Researcher: The target is a TonB C-terminal domain-containing protein from unclassified Luteibacter.

Target sequence: MSYKLIPSLASGQYQLAKAEHAFGAQPTFRVNPIYPASLAGKHLADVTIRVKAIINTDGAVIEVRDLDPASDEQRSMFVEACKNAIMHWSFSPLVVVTETDDGHGNVNQSRSLKAFSLDYTFIFSSAQGGPTVLAGQGDKDAFDSEPN

Starting minibinder: SESERTKELAELIFESAKQQGEKEVELAVSSYMLKQPDTIRELVKLLKEKLKKDGMKEKVILADNDKKIDPNSPEFKKYSPKIKEFHKELVSQ

The predicted pose of the binder on its target:
């Protein structure tokens, strides 16, 4: 499966068939995760969390998947911080338009709302100046609901 | 409820800003959300109240495609009058 990187802020474009056009899937609201308070004073090394946000046809985040799952209690606290923030995010709906030619000079359009996913990387740091969380956006895929 | 969800969101934004040591919170709102005014009005109001109690300030900006849109820029002029008017309302609060 090949896919196209969506612009850095999840503008809602993804890899399309030749007769398909898309718009929407832009972030309408985002907030950063909060550094877990119970861990903030421990001067931990930087922790990188990669997650996949699953967005439904209404533009609501319905699931956040840990992309590097591990059995580690401290790591799970950082993952939970990411989930708590991302579950409040919102996006405009992704609209895919498919054009078909009937061979008689008529062009028909069909519109569908599509679920999509976006990958995010968060770096939790408690070095100088106190706890911080940095966010970056990874590669994105366009797909119906559950690609895997 | 919608009101409870908005309160939770205001608290999350406030706690994140406090943890980061910020004195001014920049609330980036997309043009899509400016078309849904009641939820945004409530969020802006609740967040401003929380920030004021801690001596912090709120700044509401328009941001699309992760780019801040300067109200004095040519890009801002291209937005519909309805979006421009709502943005002005939020900033004046």
């Amino acid at each position: 499966m090949s896919y196209k990187l969506i612009p850095s802020l999840a503008s809602g474009q993804y890899q399309l068939a030749k007769a398909e056009h898309a718009f929407g899937a832009q972030p309408t609201f985002r907030v950063n995760p909060i550094y877990p308070a119970s861990l903030a004073g421990k001067h931990l090394a930087d922790v990188t969390i990669r997650v996949k946000a699953i967005i439904n046809t209404d533009g609501a985040v319905i699931e956040v998947r840990d992309l590097d799952p591990a059995s580690d209690e401290q790591r799970s606290m950082f993952v939970e911080a990411c989930k708590n923030a991302i579950m409040h995010w919102s996006f405009s709906p992704l609209v895919v338009v498919t054009e078909t030619d009937d061979g008689h000079g008529n062009v028909n359009q069909s519109r569908s709302l599509k679920a999509f996913s976006l990958d995010y990387t968060f770096i939790f740091s408690s070095a100088q100046g106190g706890p911080t969380v940095l966010a970056g956006q990874g590669d994105k895929d366009a797909f119906d609901s559950e690609p895997n | 409820s919608e009101s409870e969800r908005t309160k939770e969101l205001a608290e999350l934004i406030f706690e994140s800003a406090k943890q980061q040591g910020e004195k001014e919170v920049e609330l980036a709102v997309s043009s899509y959300m400016l078309k849904q005014p009641d939820t945004i009005r409530e969020l802006v109001k609740l967040l401003k109240e929380k920030l004021k109690k801690d001596g912090m300030k709120e700044k509401v900006i328009l941001a699309d495609n992760d780019k801040k849109i300067d109200p004095n820029s040519p890009e801002f002029k291209k937005y519909s009058p309805k979006i421009k008017e709502f943005h002005k309302e939020l900033v004046s609060q």

All structures and binding outcomes here are computed rather than measured.

The first trial changes binder Ser16 to Asn. Does it hold the target more firmly?

Modeller: Yes, more firmly, by prediction. The starting design has no reliable placement on the target. Now Asn16, in the first helix, hydrogen bonds to the backbone of target Asn32 and rests against target Ile34. Its amide probably reaches where the shorter serine cannot. This variant becomes the parent sequence, the best so far and the base for the next trial.

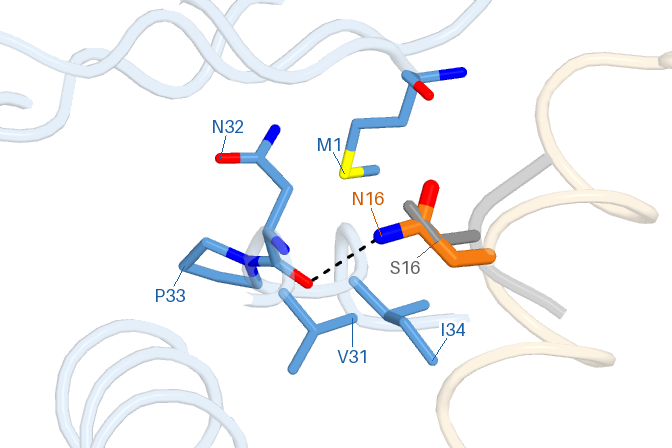
Binder Ser16 to Asn, with the old side chain gray, the new one orange, and target residues including Asn32 and Ile34 blue. The close-ups each come from a single predicted structure, whose polar contacts are dashed; only those that persist from model to model count as bonds in the text.

Researcher: How does binder Met33 to Phe rank against the parent sequence?

Modeller: Below it in predicted binding, so Met33 stays. From the second helix, methionine lies against target Phe29; with phenylalanine, the binder's placement becomes uncertain. A rigid ring may fit these particular surroundings less easily than a flexible chain.

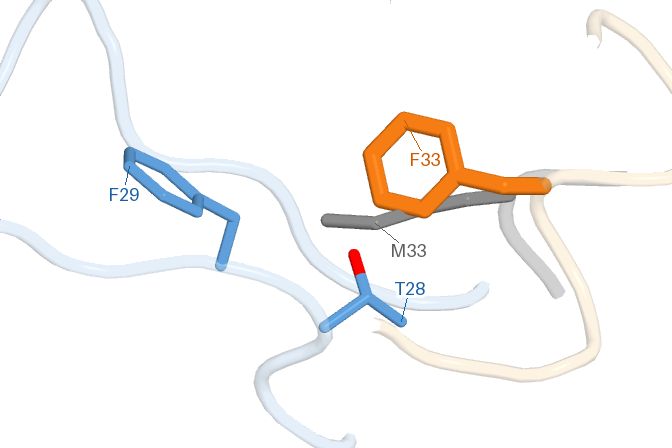
Binder Met33 to Phe, overlaid on the earlier design's pose, with target Thr28 and Phe29.

Researcher: Is binding better after binder Asp66 to Met?

Modeller: No, it is predicted to be worse. This loop aspartate forms a salt bridge with target Arg30. Neutral methionine cannot pair with that charge, which may be why no clear binding arrangement emerges. Asp66 is kept.

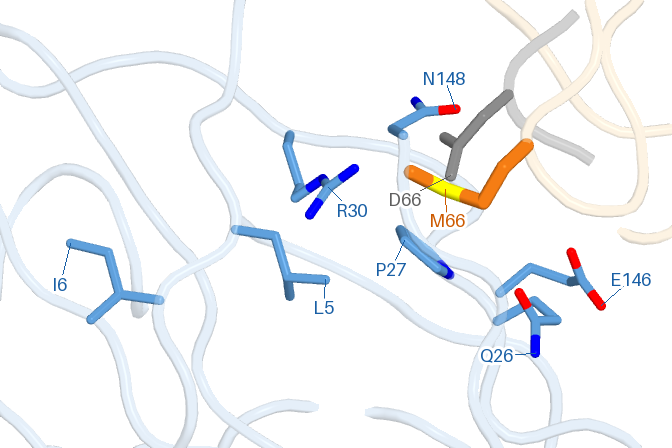
Binder Asp66 to Met, with target residues including Gln26, Pro27 and Arg30.

Researcher: Would binder Ala63 to Leu give a firmer hold?

Modeller: No, a weaker one is expected, so Ala63 remains. It sits in the second strand without lasting target contact, yet the leucine variant has no dependable pose. The contacts don't explain this loss.

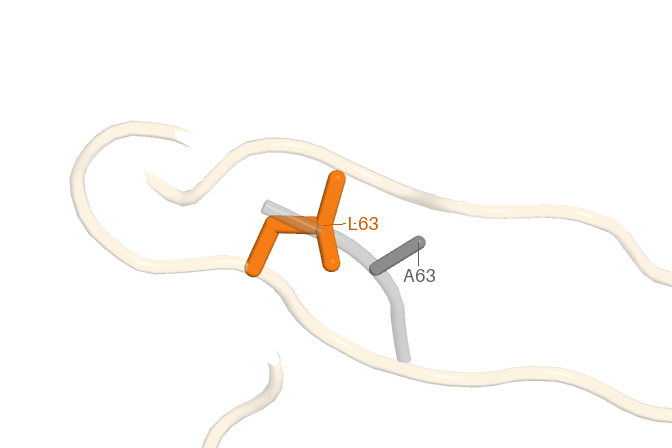
Binder Ala63 to Leu, with no target residue close enough to draw.

Researcher: Where does binder Glu8 to Leu rank?

Modeller: Far below the parent sequence in predicted binding. Glu8, in the first helix, only grazes target His88, but with leucine the binder has no settled position. A polar side chain may suit this spot, though so light a contact hardly explains so large a drop. Glu8 stays.

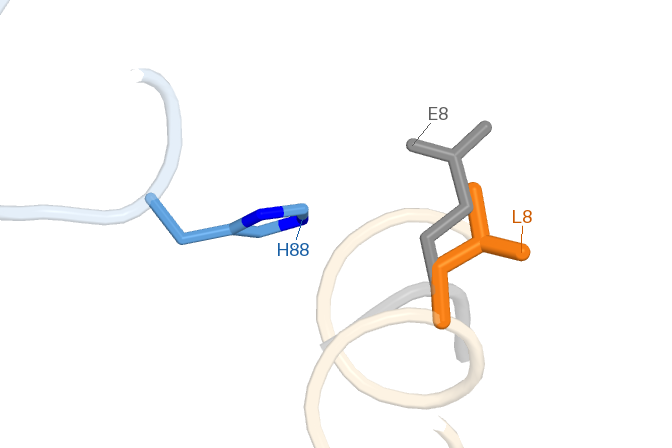
Binder Glu8 to Leu, with target His88.

Researcher: Does binder Asp66 to Asn improve binding?

Modeller: No, modelled binding is worse, and Asp66 is retained. Its salt bridge to target Arg30 gives way to an uncertain pose. Asparagine has nearly the same shape without the charge, suggesting that the charge itself matters.

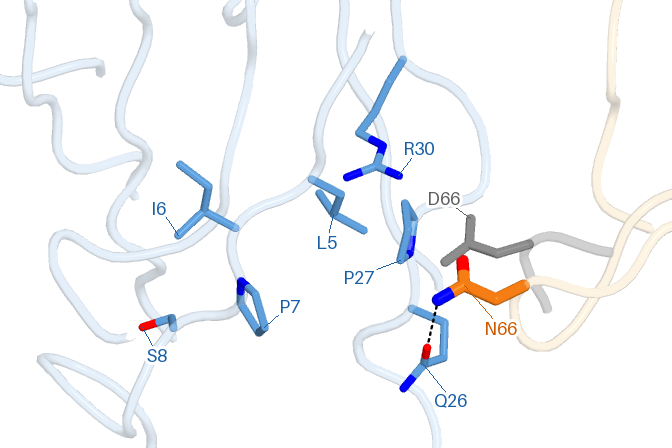
Binder Asp66 to Asn, with target residues including Gln26, Pro27 and Arg30.

Researcher: With Leu9 to Ala and Lys48 to Arg together, would the binder hold on more firmly?

Modeller: Yes, more firmly in the prediction, and both replacements enter the parent sequence. In the first helix, Leu9 touches target Phe29 and His88, while alanine keeps only Phe29. Meanwhile, binder Glu8 gains a hydrogen bond and packing with target His88, and binder Ile13 meets target Val31. The smaller residue may let the helix settle closer. Position 48, in the binder's third helix, makes no steady target contact either way, but neither replacement is tested alone, so the credit cannot be divided.

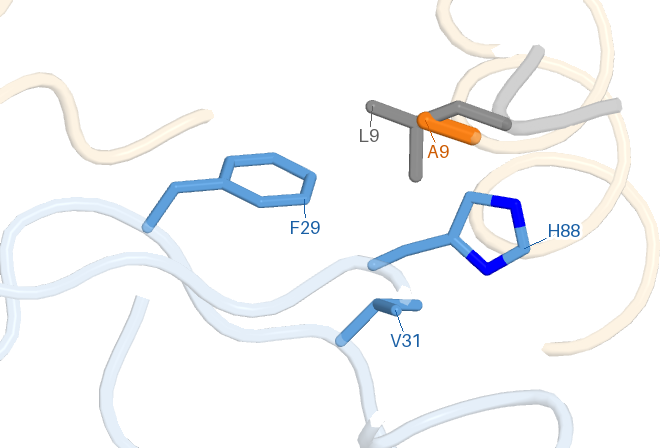
Binder Leu9 to Ala, with target Phe29, Val31 and His88.

Researcher: How does binder Asn16 to Leu with Ser30 to Asn compare with the parent sequence?

Modeller: Its computed binding falls far below, and both are dropped. Asn16 hydrogen bonds to the target backbone at Asn32 and Pro33, while Ser30, in a loop, rests on target Thr28. The variant has no convincing pose. Leucine's side chain cannot form hydrogen bonds, a plausible cause, although the other replacement may contribute.

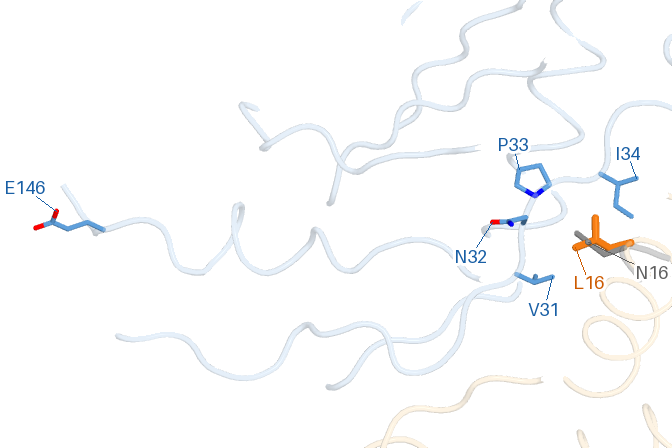
Binder Asn16 to Leu, with target residues including Asn32, Pro33 and Ile34.

Researcher: Is binding better with binder Asp66 to Gly?

Modeller: No, the prediction is worse, so Asp66 stays. The salt bridge to target Arg30 disappears, and glycine makes no lasting contact in its place. Methionine, asparagine and glycine all lose ground, which points to the negative charge they all lack.

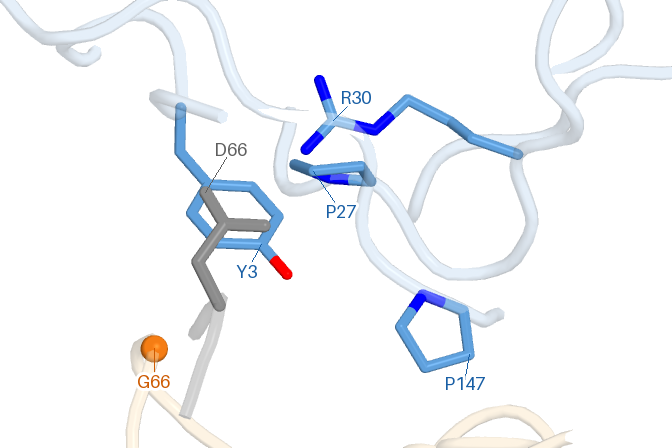
Binder Asp66 to Gly, with target residues including Pro27 and Arg30.

Researcher: Would binder Asn16 to Ser plus Ala28 to Gln tighten the hold?

Modeller: No, the predicted hold is far weaker, and neither is kept. Asn16 bonds to the backbone of target Asn32 and Pro33, whereas binder Ala28, in the first strand, has no stable target contact. The variant cannot be placed reliably. That echoes the starting design, which also has Ser16, but harm from the glutamine cannot be excluded.

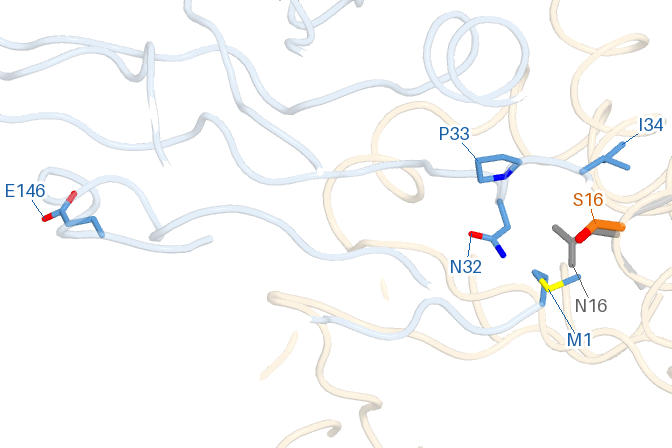
Binder Asn16 to Ser, with target residues including Asn32, Pro33 and Ile34.

Researcher: Where does binder Leu12 to Gln stand against the parent sequence?

Modeller: Far below it in modelled binding, so the replacement is discarded. Leu12 extends from the first helix onto target Val31, Ile34 and His88; glutamine leaves the pose unresolved. Burying a polar amide against this largely hydrophobic patch is probably costly.

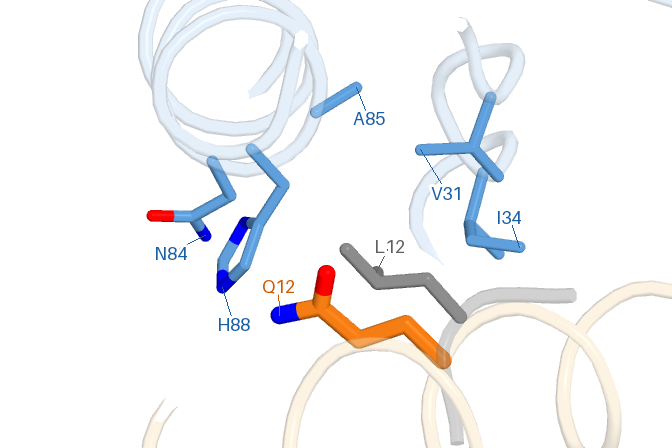
Binder Leu12 to Gln, overlaid on the earlier design's pose, with target residues including Val31, Ile34 and His88.

Researcher: Does binding improve after binder Gln19 to Trp?

Modeller: No, it is expected to be far worse. Gln19, in the first helix, hydrogen bonds to the backbone of target Tyr35 and nestles against that residue and target Pro131. Tryptophan yields no trustworthy pose, perhaps because its bulky ring neither fits nor reproduces the amide's bond. Gln19 remains.

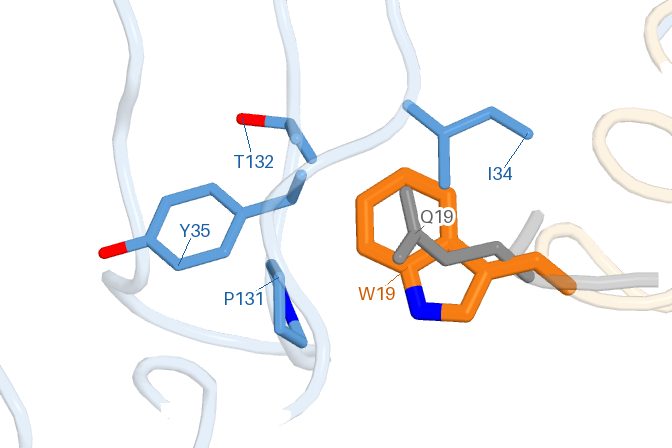
Binder Gln19 to Trp, with target Ile34, Tyr35, Pro131 and Thr132.

Researcher: Would the binder grip more firmly with its Gln20 changed to Glu?

Modeller: No, less firmly, as modelled, so Gln20 is kept. This first-helix residue hydrogen bonds to the backbone of target Pro131, while glutamate has no persistent contact. Proline's backbone offers only an acceptor, so the likely problem is that charged glutamate cannot donate a hydrogen bond.

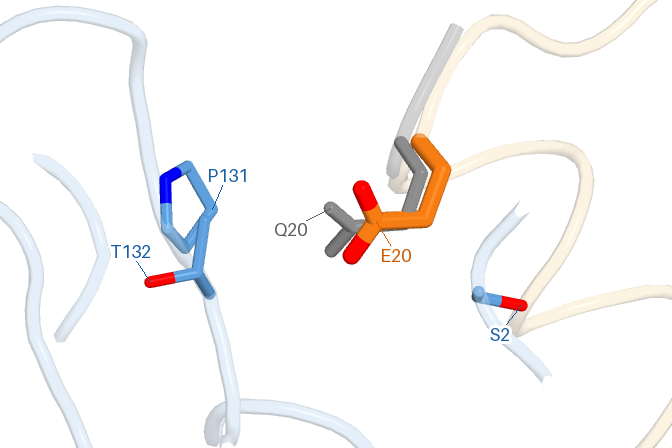
Binder Gln20 to Glu, with target Ser2, Pro131 and Thr132.

Researcher: How does binder Leu12 to Ile rank?

Modeller: Above the parent sequence in predicted binding, and it is carried forward. Both side chains touch target Val31, Ile34 and His88, so the contacts alone don't explain the gain. Unlike glutamine, isoleucine remains hydrophobic, and its different branching may fit the patch more closely.

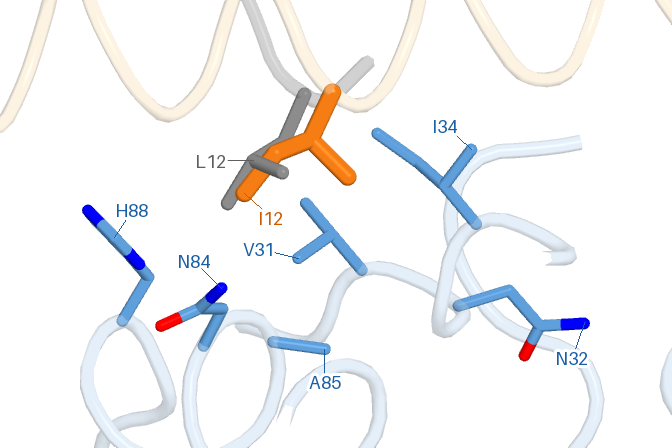
Binder Leu12 to Ile, with target residues including Val31, Ile34 and His88.

Researcher: Is binding better after binder Glu22 to Phe, or not?

Modeller: It is far worse by prediction, and Glu22 stays. This loop residue has no consistent target contact, yet phenylalanine leaves the binder without a clear placement. The contacts offer no explanation.

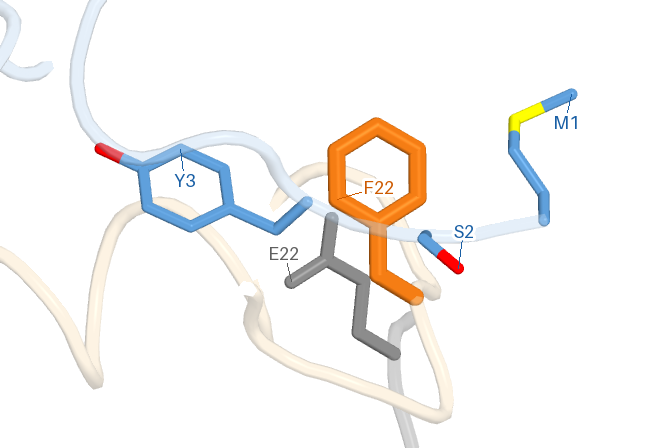
Binder Glu22 to Phe, with target Met1, Ser2 and Tyr3.

Researcher: Would binder Ile13 to Leu together with Met33 to Phe give a firmer hold?

Modeller: Yes, a firmer one is predicted, and both are adopted. In the first helix, Ile13 touches target Val31, while leucine also reaches target Phe29. Binder Phe33 lies against target Thr28 and Phe29, as methionine does, and binder Ser30 loses its hydrogen bond to the backbone of target Thr28. Better packing around Phe29 may outweigh that loss.

Met33 to Phe alone lowers predicted binding in an earlier parent sequence, so its effect may depend on its neighbours, or Leu13 may compensate for it. This trial cannot separate the two.

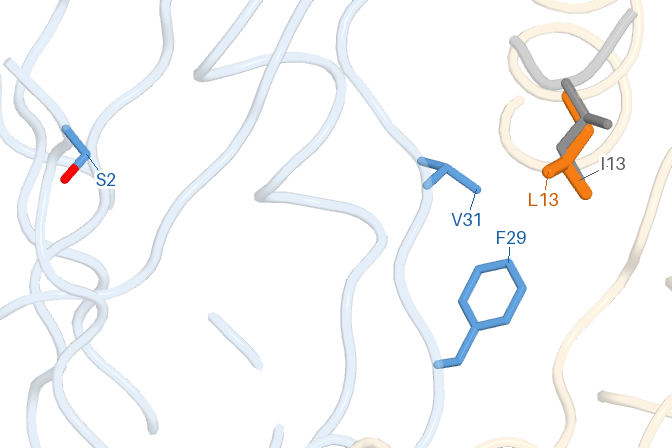
Binder Ile13 to Leu, with target Ser2, Phe29 and Val31.

Researcher: Which design is best overall?

Modeller: The one from that trial: SESERTKEAAEILFENAKQQGEKEVELAVSSYFLKQPDTIRELVKLLREKLKKDGMKEKVILADNDKKIDPNSPEFKKYSPKIKEFHKELVSQ

It carries Leu9 to Ala, Leu12 to Ile, Ile13 to Leu, Ser16 to Asn, Met33 to Phe and Lys48 to Arg. Its predicted binding is far better than the starting design's, and its interface is modelled with confidence.

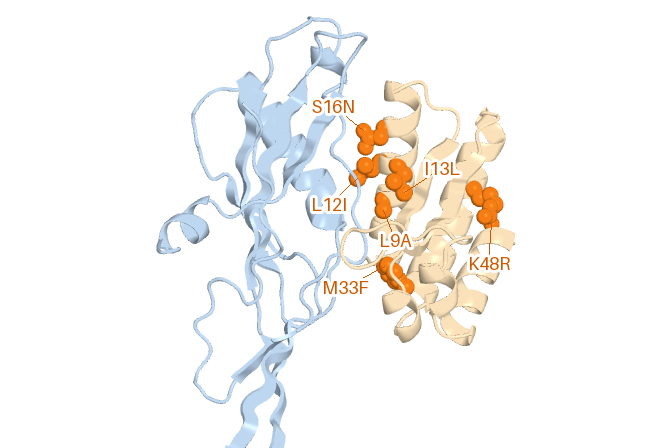
The final complex, with the target pale blue, the binder pale orange and side chains that differ from the start as orange spheres.

Researcher: What does this target want from a binder?

Modeller: The predictions favor a helix laid along the target loop from Phe29 to Tyr35, with a hydrophobic centre. Binder Ala9, Ile12 and Leu13 together cover target Phe29, Val31, Ile34 and His88, with isoleucine preferred at position 12. Binder Leu27, Phe33 and Leu43 also gather around target Phe29.

Around that centre, they favor amides at binder positions 16, 19 and 20, bonding to the target backbone at Asn32, Tyr35 and Pro131, respectively. They also favor binder Glu8 beside target His88 and a negative charge at binder position 66 for target Arg30. Binder Arg5 bonds to the backbone of target Met87, and binder Tyr32 meets target Thr28, Ser92 and Pro93, though no trial varies either.

The predictions argue against a polar residue at binder position 12, a neutral one at 66, and trading the amides for hydrophobic or acidic side chains. They also warn against assuming that positions without target contacts, such as binder Glu22 and Ala63, can safely take larger hydrophobic groups.